# Designing a nanobody against an anti-sigma factor antagonist from Acidobacteriota

Target sequence: MQKLSLEIRVSDDVTVVYCRGRIVYDEAATLSEKLAELLPHSRQVVLELSAVKMMDGAGLGELVLLLMWAQANQGTIMLAAPNPRVHELLKLTRLASVFEIHPRVEDAILALRGQLA

Starting nanobody, numbered sequentially like the target: QVQLQESGGGLVQAGGSLRLSCAASGSFFSIVLMDWDRQAPGKQRELVATIAPNGKLNYADSVKGRFTISRDNAKNTVYLQMNSLKPEDTAVYYCNALLLLPGSQLGNYWGQGTQVTVSS

Computed backbone of the complex, before any changes:
């Protein structure tokens, strides 16, 4: 299975989206469409990336578009658990300065709840 | 098709102030990240200040408390207010922007630079 698949779990006010596969040009619109459906109802999103094997520039651009849209709607998107190669790509493209990235989903959830407190 | 234009550089005495501006123009959706960098003669280019979309700011230790980065999103312009200038701040200052382009592509662009000279 090479397509991007998403598993969505909602816990209290936080939505966790478990991503599997590739976040690349042909698949990033699927992520954008799904998150656009969720963001009006859940403004706090964690993208769990441990099963994401690859991203390209179009995939990264879609993640940025989603973040800006979330921020325009008084929400936010955090990233969790990128593998070392994906994490290095986020650093090289300067997106580690744009996104809040946590090693585990639980860390991202705590950070989101700390902002609510 | 995208341009960054710096302005506001010049000659100033130590202890003085200058405000640099960087205006972005062309085909893009939004400014994702914006930096000021500088390069003194014979030195490597160094990051001075960064402003992220959520308002997160970062400064080089050498300028903290003296320089302030800010932005006007309506004008697609980022500013660097430089106070208490020192001769060591003499450099060419460059604007660097990460932009979100049509088709959800990211582009990184540099301005041409503006000279700041601080005399003792």
């Amino acid at each position: 299975m090479q397509k991007l698949s998403l598993e969505i779990r909602v816990s209290d006010d936080v939505t966790v989206v478990y991503c599997r596969g590739r976040i690349v040009y042909d698949e990033a619109a699927t992520l954008s469409e799904k998150l656009a459906e969720l963001l009006p109802h859940s403004r706090q999103v964690v993208l769990e990336l441990s099963a994401v094997k690859m991203m390209d520039g179009a995939g990264l651009g879609e993640l940025v578009l989603l973040l800006m849209w979330a921020q325009a709607n008084q929400g936010t998107i955090m990233l969790a658990a990128p593998n070392p190669r994906v994490h290095e790509l986020l650093k090289l493209t300067r997106l580690a300065s744009v996104f809040e990235i946590h090693p585990r989903v639980e860390d991202a959830i705590l950070a989101l709840r700390g902002q609510l407190a | 098709q995208v341009q960054l234009q710096e302005s506001g550089g010049g000659l100033v005495q130590a202890g003085g102030s200058l405000r640099l501006s960087c205006a972005a123009s062309g085909s893009f959706f939004s400014i994702v990240l914006m930096d000021w960098d500088r390069q003194a003669p014979g030195k490597q280019r160094e990051l001075v200040a960064t402003i992220a979309p959520n308002g997160k700011l970062n400064y080089a230790d050498s300028v903290k408390g003296r320089f302030t980065i800010s932005r006007d999103n309506a004008k697609n312009t980022v500013y660097l207010q430089m106070n208490s200038l020192k001769p060591e701040d003499t450099a060419v200052y460059y604007c660097n922007a990460l932009l979100l382009l049509p088709g959800s592509q990211l582009g990184n662009y540099w301005g041409q630079g503006t000279q700041v000279t601080v005399s003792s």

The structures and binding changes described here were all predicted by computer rather than measured.

## Round 1: P53F/N54Y

The double mutation P53F/N54Y, in the binder's CDR2 loop, raised predicted affinity. P53 had rested against the target's V98, whereas F53 lay across L67, M68 and Q71 on a target helix. Next door, N54 had only grazed target Q71. Y54 packed against that residue and also formed a hydrogen bond to the backbone of target V98.

A phenyl ring can cover a broad nonpolar patch such as a leucine and a methionine, and tyrosine combines a similar ring with a hydrogen-bonding hydroxyl. Either could account for the gain, since they arrived together. Both were carried forward.

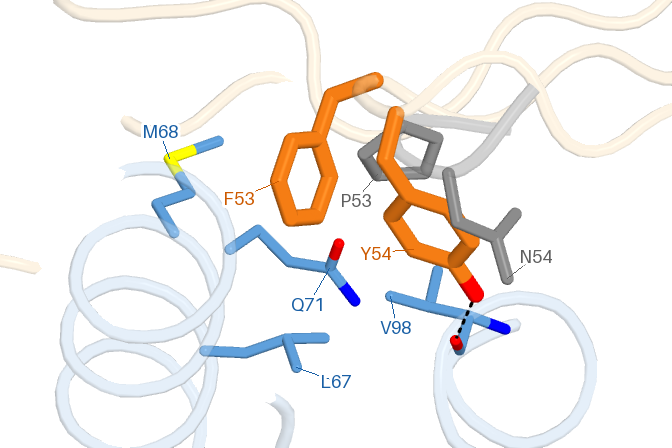
P53F/N54Y beside target L67, M68, Q71 and V98, with old side chains in gray, new ones in orange and target residues in blue. In every panel, a dashed line is a polar contact in that particular model; the discussion ignores those that don't recur across predictions.

## Round 2: S30V/L33N/Y54H/L106A

With S30V/L33N/Y54H/L106A, computed binding went down sharply, and the variant could not be placed reliably on the target. All four positions had been in contact. In CDR1, S30 had touched target M68, and L33 had lain against R94, S97 and V98. Y54 had held its contacts with target Q71 and V98, while L106 in CDR3 had covered target L60, G61, V64 and L95.

Alanine has little of leucine's reach, and histidine is shorter than tyrosine, so lost packing is a plausible cause. No single mutation could be blamed, and the round 1 design remained the best so far.

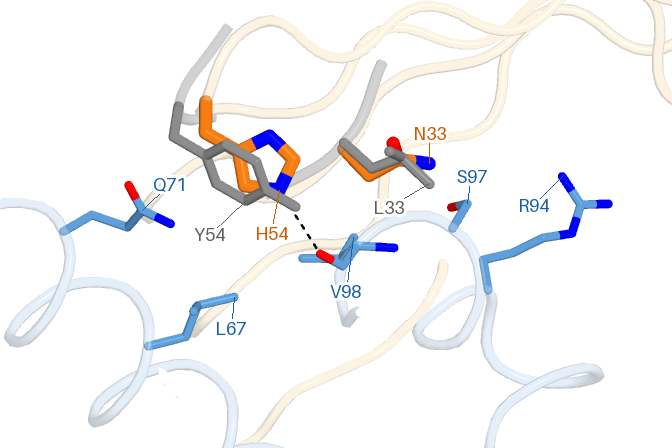
Y54H and L33N, shown with target L67, Q71, R94, S97 and V98.

## Round 3: Q105R

Q105R, in CDR3, left predicted affinity essentially unchanged. Neither glutamine nor arginine made a lasting contact with the target, which probably explains why the added positive charge mattered so little. Elsewhere, the binder's L98 came to rest against target R94, with no evident benefit. The mutation was not kept.

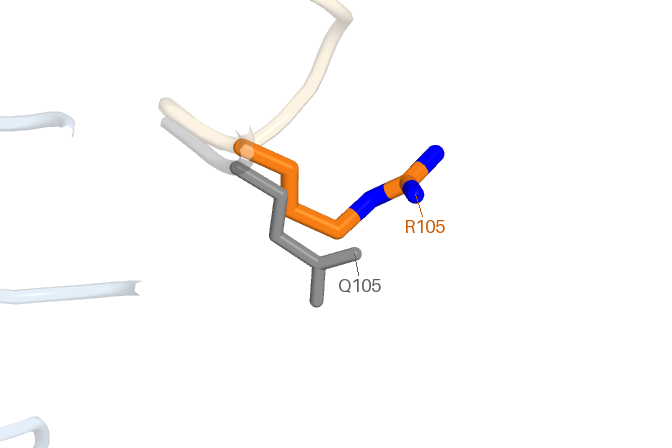
Q105R, with no target residue near enough to be drawn.

## Round 4: S30F/V32F/F53T/Y54W

The combination S30F/V32F/F53T/Y54W was predicted to destabilize the complex severely, and it yielded no trustworthy binding pose. In the best design so far, binder V32 sat among target V64, M68 and V98, with S30 also against M68. Phenylalanines at both positions may have crowded this area.

Meanwhile, threonine removed the ring that had covered target L67, M68 and Q71, and tryptophan replaced Y54 with a larger ring lacking the hydroxyl. Any of these changes could have contributed, and all were discarded.

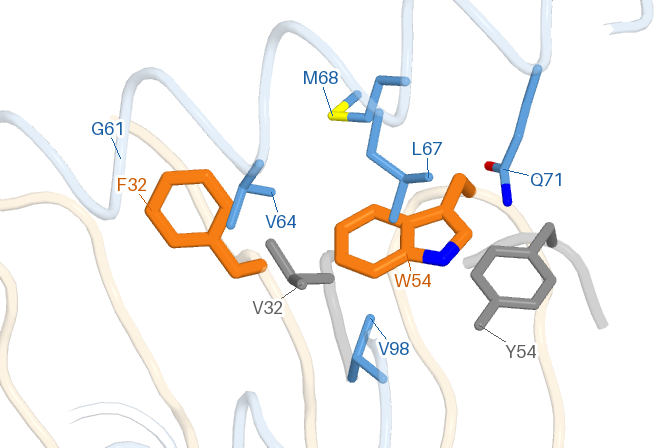
Y54W and V32F near target G61, V64, L67, M68, Q71 and V98.

## Round 5: K56R/L57I/S104A/Q105R

Computed binding held about level with K56R/L57I/S104A/Q105R. In CDR2, K56 had lacked a steady partner, while R56 formed a salt bridge with target E100. In CDR3, S104 had brushed target G57, A58, G61, E62 and L65, and A104 brushed the same stretch apart from L65. Binder positions 57 and 105 had no regular contact before or after.

A new salt bridge need not bring a net gain, because charged groups give up favorable interactions with water when they pair. That may have applied here, or the mutations may have offset one another. The set was not adopted.

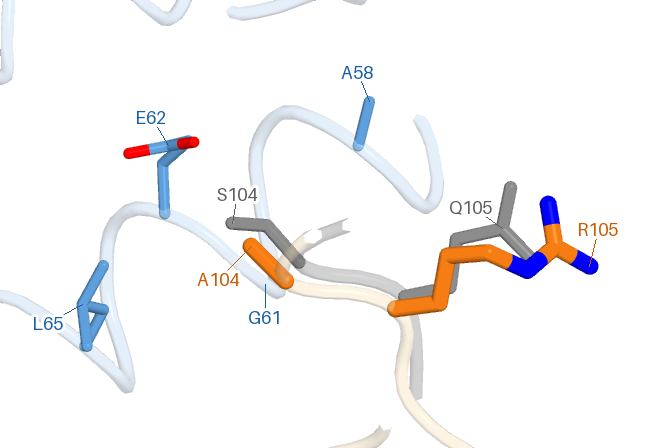
S104A and Q105R, with target A58, G61, E62 and L65.

## Round 6: V32M/D35Q

The CDR1 pair V32M/D35Q was computed to be strongly unfavorable, leaving no dependable model of the complex. Binder D35 had formed a salt bridge with target R94, which neutral glutamine cannot reproduce. Methionine kept position 32 nonpolar, but put a longer chain where valine had fitted among target V64, M68 and V98. Lost charge pairing and crowding were both reasonable explanations, and this round could not separate them. Neither mutation was retained.

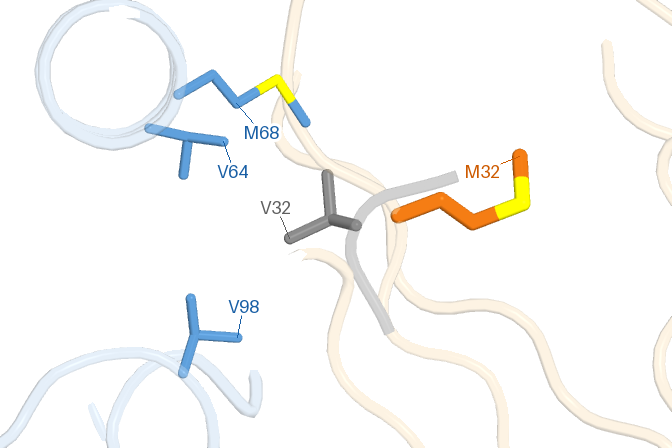
V32M near target V64, M68 and V98, with the variant laid onto the earlier design's pose.

## Round 7: L100I

Predicted affinity fell with L100I, in CDR3. Leucine had packed against target L65, and isoleucine touched V64 and M68 as well. Binder Q105 also gained a contact with target A58, but binder L106 lost its contact with V64.

The two side chains have the same atoms, but isoleucine branches closer to the backbone. That shape may have shifted the loop at the expense of L106, although the contacts alone did not settle the matter. Touching more of the target was no guarantee of a better design, and L100 stayed.

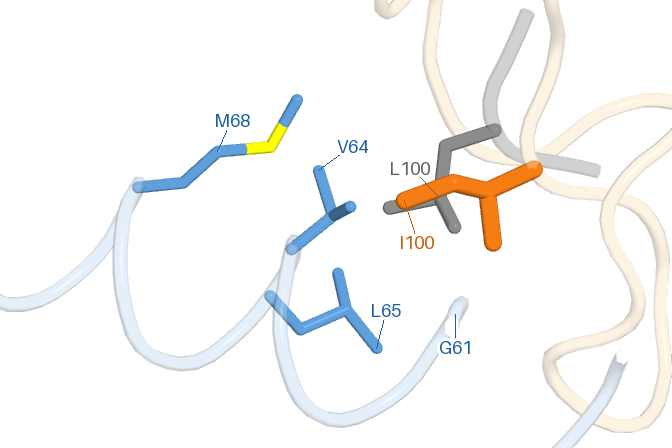
L100I against target G61, V64, L65 and M68.

## Round 8: L33S

The CDR1 mutation L33S was predicted to stabilize the complex. Leucine had pressed against target R94, S97 and V98, whereas serine only skimmed V98. Around it, the interface rearranged. The binder's framework residue D37 gained a salt bridge with target R94, T50 settled against target S97, and K56 formed a hydrogen bond to the S97 backbone. In exchange, binder S30 lost target M68, N96 lost its hydrogen bond to target R94, and L106 lost target L95.

A likely reading is that leucine had been in the way, and a smaller side chain let this target loop meet better partners. The L33N in round 2 had come with other mutations, so it said little about this position. L33S became part of the best design so far.

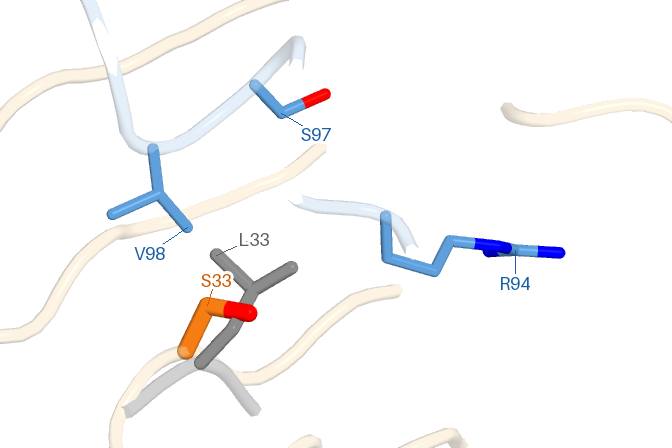
L33S next to target R94, S97 and V98.

## Round 9: L100E

L100E was expected to hurt binding badly, and no convincing pose emerged. Binder L100 had lain against target L65, on a largely nonpolar helix surface. A glutamate there would probably have to shed water without finding a positive partner. Because this mutation was made alone, it gave direct evidence against an acidic side chain at position 100. Leucine was kept.

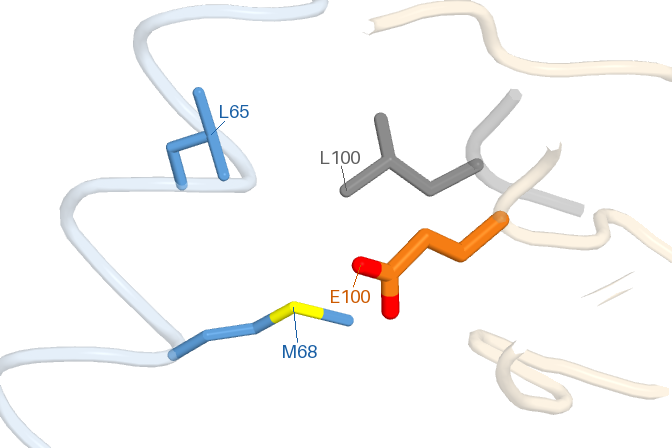
L100E near target L65 and M68, with the variant superimposed on the earlier design's pose.

## Round 10: F53L

F53L, in CDR2, brought a large fall in predicted affinity. Phenylalanine had spanned target L67, M68 and Q71, while leucine kept M68 and turned to V98. Binder Y54 picked up target L67 but lost its hydrogen bond to the V98 backbone. The recently gained pairings of binder D37 with target R94 and binder T50 with target S97 also disappeared. The return of the S30 contact with target M68 and the N96 hydrogen bond to target R94 did not compensate.

Being hydrophobic was apparently not enough at position 53. The broad, flat ring seemed to position its neighbors as well as cover the helix, and F53 was retained.

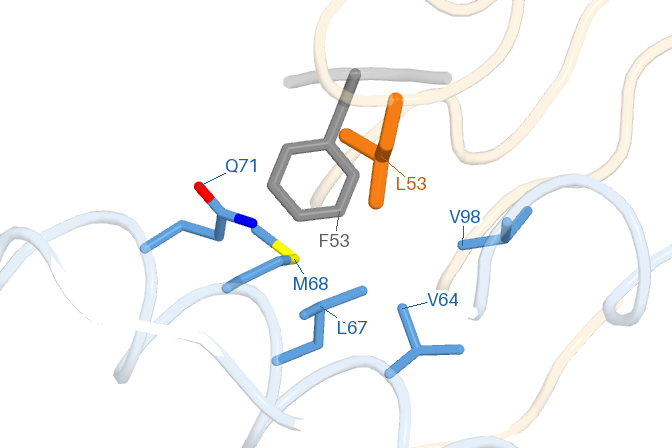
F53L among target V64, L67, M68, Q71 and V98.

## Round 11: L101R/S104A/Q105R/G107A

Computed binding went up with the CDR3 set L101R/S104A/Q105R/G107A. Binder S104 had only grazed target G61 and L65, whereas A104 packed against G61 and E62. Positions 101, 105 and 107 made no steady target contact in either design. Among the binder's unchanged residues, L100 extended onto target G61 and V64 and S30 regained target M68, while L98 lost target R94.

A methyl group suits the surface over a helical glycine, where the missing side chain allows a close approach. Yet S104A and Q105R had both appeared in round 5, in a different background, without a net gain. The improvement may therefore have reflected the shape of the whole loop, and no one mutation could take the credit. All four were carried forward.

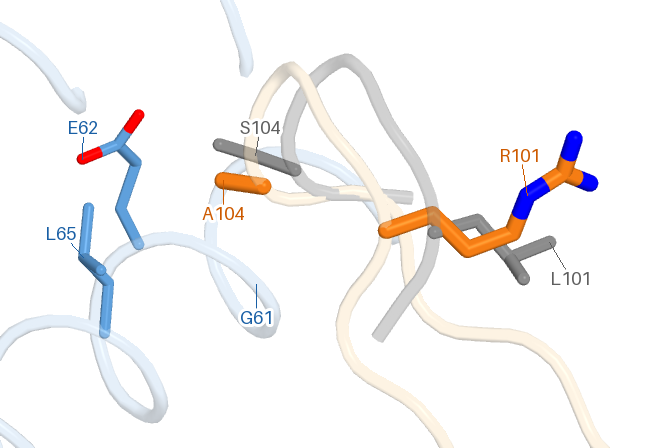
S104A and L101R, shown with target G61, E62 and L65.

## Round 12: L57I

On its own, L57I was computed to be roughly neutral. This CDR2 position had no persistent contact with the target as either leucine or isoleucine, in keeping with round 5. The same swap had been unfavorable at position 100, where the side chain pressed on the target. Here it offered no advantage, and L57 stayed.

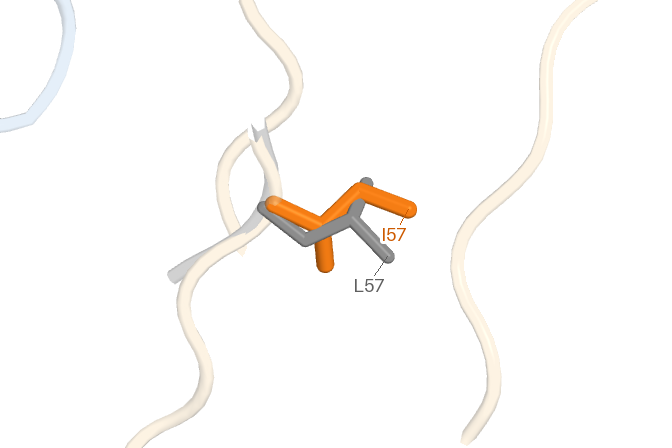
L57I, which has no target residue close enough to show.

## Round 13: F28G

Predicted affinity hardly moved with F28G, in CDR1. Neither phenylalanine nor glycine engaged the target consistently, so removing a whole aromatic ring cost no steady contact. The contrast with F53 suggested that a side chain's location mattered more than its size alone. The best design so far kept F28.

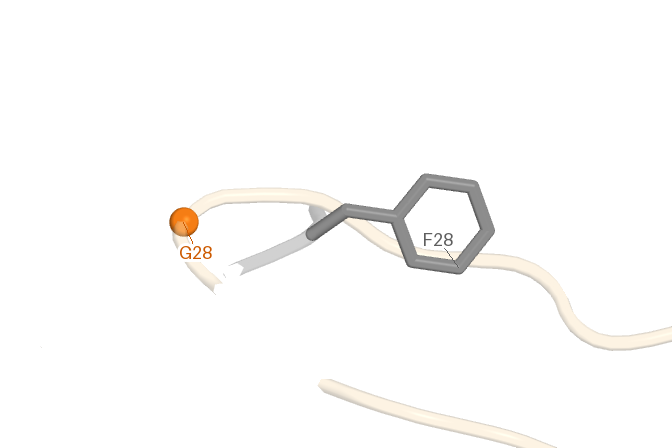
F28G, with no target residue within drawing range.

## Round 14: I31P/F53V/N58Q/L100N

The set I31P/F53V/N58Q/L100N was predicted to be highly destabilizing, and the variant had no reliable placement on the target. Binder I31 had touched target M68 only lightly, but proline could have distorted CDR1. N58 had packed against target S97 and hydrogen-bonded to its backbone, a geometry that the longer glutamine might not preserve.

Valine removed the F53 ring from target L67, M68 and Q71, and asparagine put a polar amide where L100 had covered target G61, V64 and L65. The result agreed with the single mutations at positions 53 and 100, without revealing which change mattered most. None was kept.

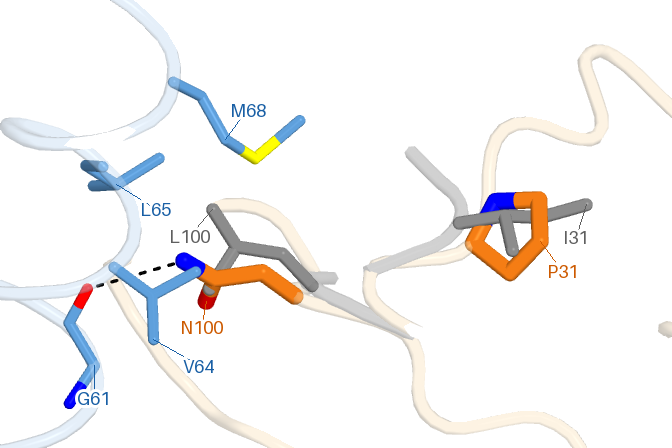
L100N and I31P near target G61, V64, L65 and M68.

## Round 15: V32L/L100D

With V32L/L100D, computed binding dropped steeply, and no credible pose was found. Binder V32 had packed against target V64 and V98, where leucine would need more room. Aspartate placed a negative charge where L100 had met target G61, V64 and L65. Given the outcome of L100E, that charge may have been enough to explain the loss, leaving the effect of V32L uncertain. Both mutations were dropped.

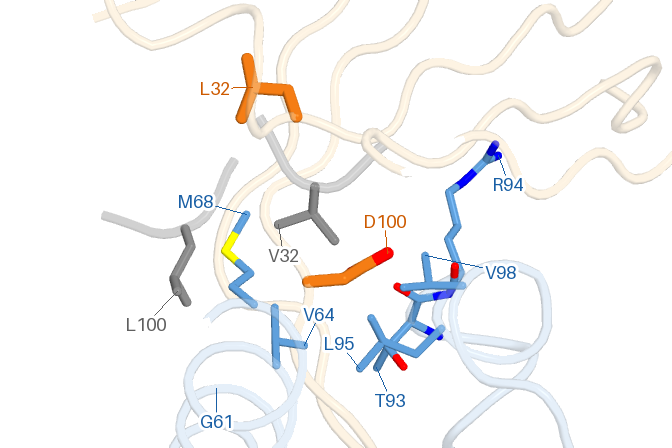
L100D and V32L, laid onto the earlier design's pose, with target residues including G61, V64, M68, L95 and V98.

## Round 16: D35E/A52T/Y54M/K56Q

D35E/A52T/Y54M/K56Q was expected to hurt binding greatly. Binder E35 kept the salt bridge to target R94 and also packed against it, and T52 grazed target S97 and V98 much as A52 had. M54 still touched target Q71, but lost tyrosine's packing and backbone hydrogen bond at V98. K56 had hydrogen-bonded to the target's S97 backbone and lain along F99 and E100, whereas Q56 merely brushed S97 and V98.

Elsewhere, binder F53 gained target V98, but D37 lost its salt bridge to R94, T50 lost S97 and L100 lost V64. The pattern suggested a looser hold on the target loop, though the cause could not be assigned to one mutation. The set was not adopted.

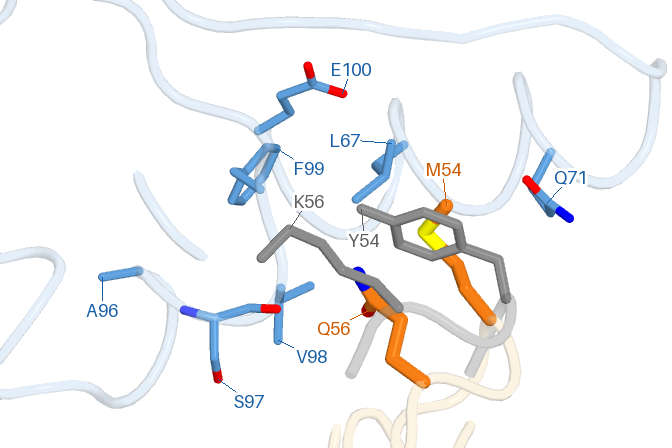
Y54M and K56Q beside target L67, Q71 and residues A96 to E100.

## The final design

The best design overall came from round 11 and carried L33S/P53F/N54Y/L101R/S104A/Q105R/G107A. Its predicted affinity was far above that of the starting nanobody, and its interface was modelled with confidence.

Final sequence: QVQLQESGGGLVQAGGSLRLSCAASGSFFSIVSMDWDRQAPGKQRELVATIAFYGKLNYADSVKGRFTISRDNAKNTVYLQMNSLKPEDTAVYYCNALLLRPGARLANYWGQGTQVTVSS

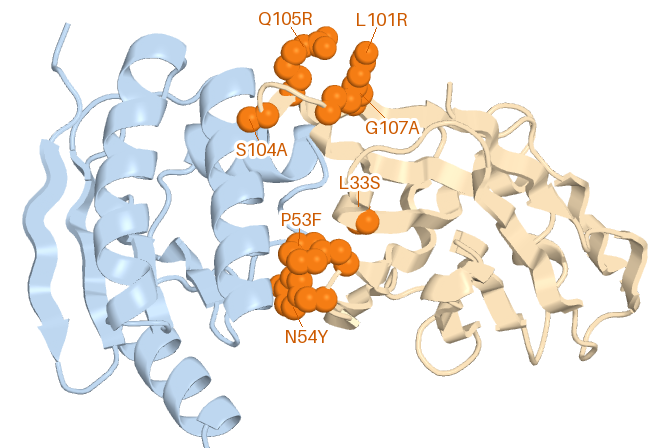
The whole final complex, with the target in pale blue, the binder in pale orange and side chains that differ from the start as orange spheres.

## What this target wants from a binder

Along the target's helix from L60 to Q71, the predictions favored nonpolar side chains of the proper shape. Binder F53 supplied a ring over L67, M68 and Q71, and L100 fitted against G61, V64 and L65. Even the conservative F53L and L100I lowered predicted affinity. Binder V32, A104 and L106 completed this surface with compact or aliphatic side chains, and S30 touched M68, although none of these was tested alone.

At the target's loop from R94 to E100, the predictions favored polar partners with room to approach. Acidic D35 and D37 on the binder paired with R94, which also lay against W110. Binder Y54, K56 and N58 hydrogen-bonded to the backbone at S97 and V98, and T50 packed on S97. A small serine at binder position 33 did better than leucine.

The predictions argued against an acidic residue at binder position 100 and against losing the ring at 53. Variants that enlarged V32 or replaced Y54 also fared poorly, though always alongside other mutations. Single changes at binder positions 28, 57 and 105, which had no steady hold on the target, made little difference to computed binding.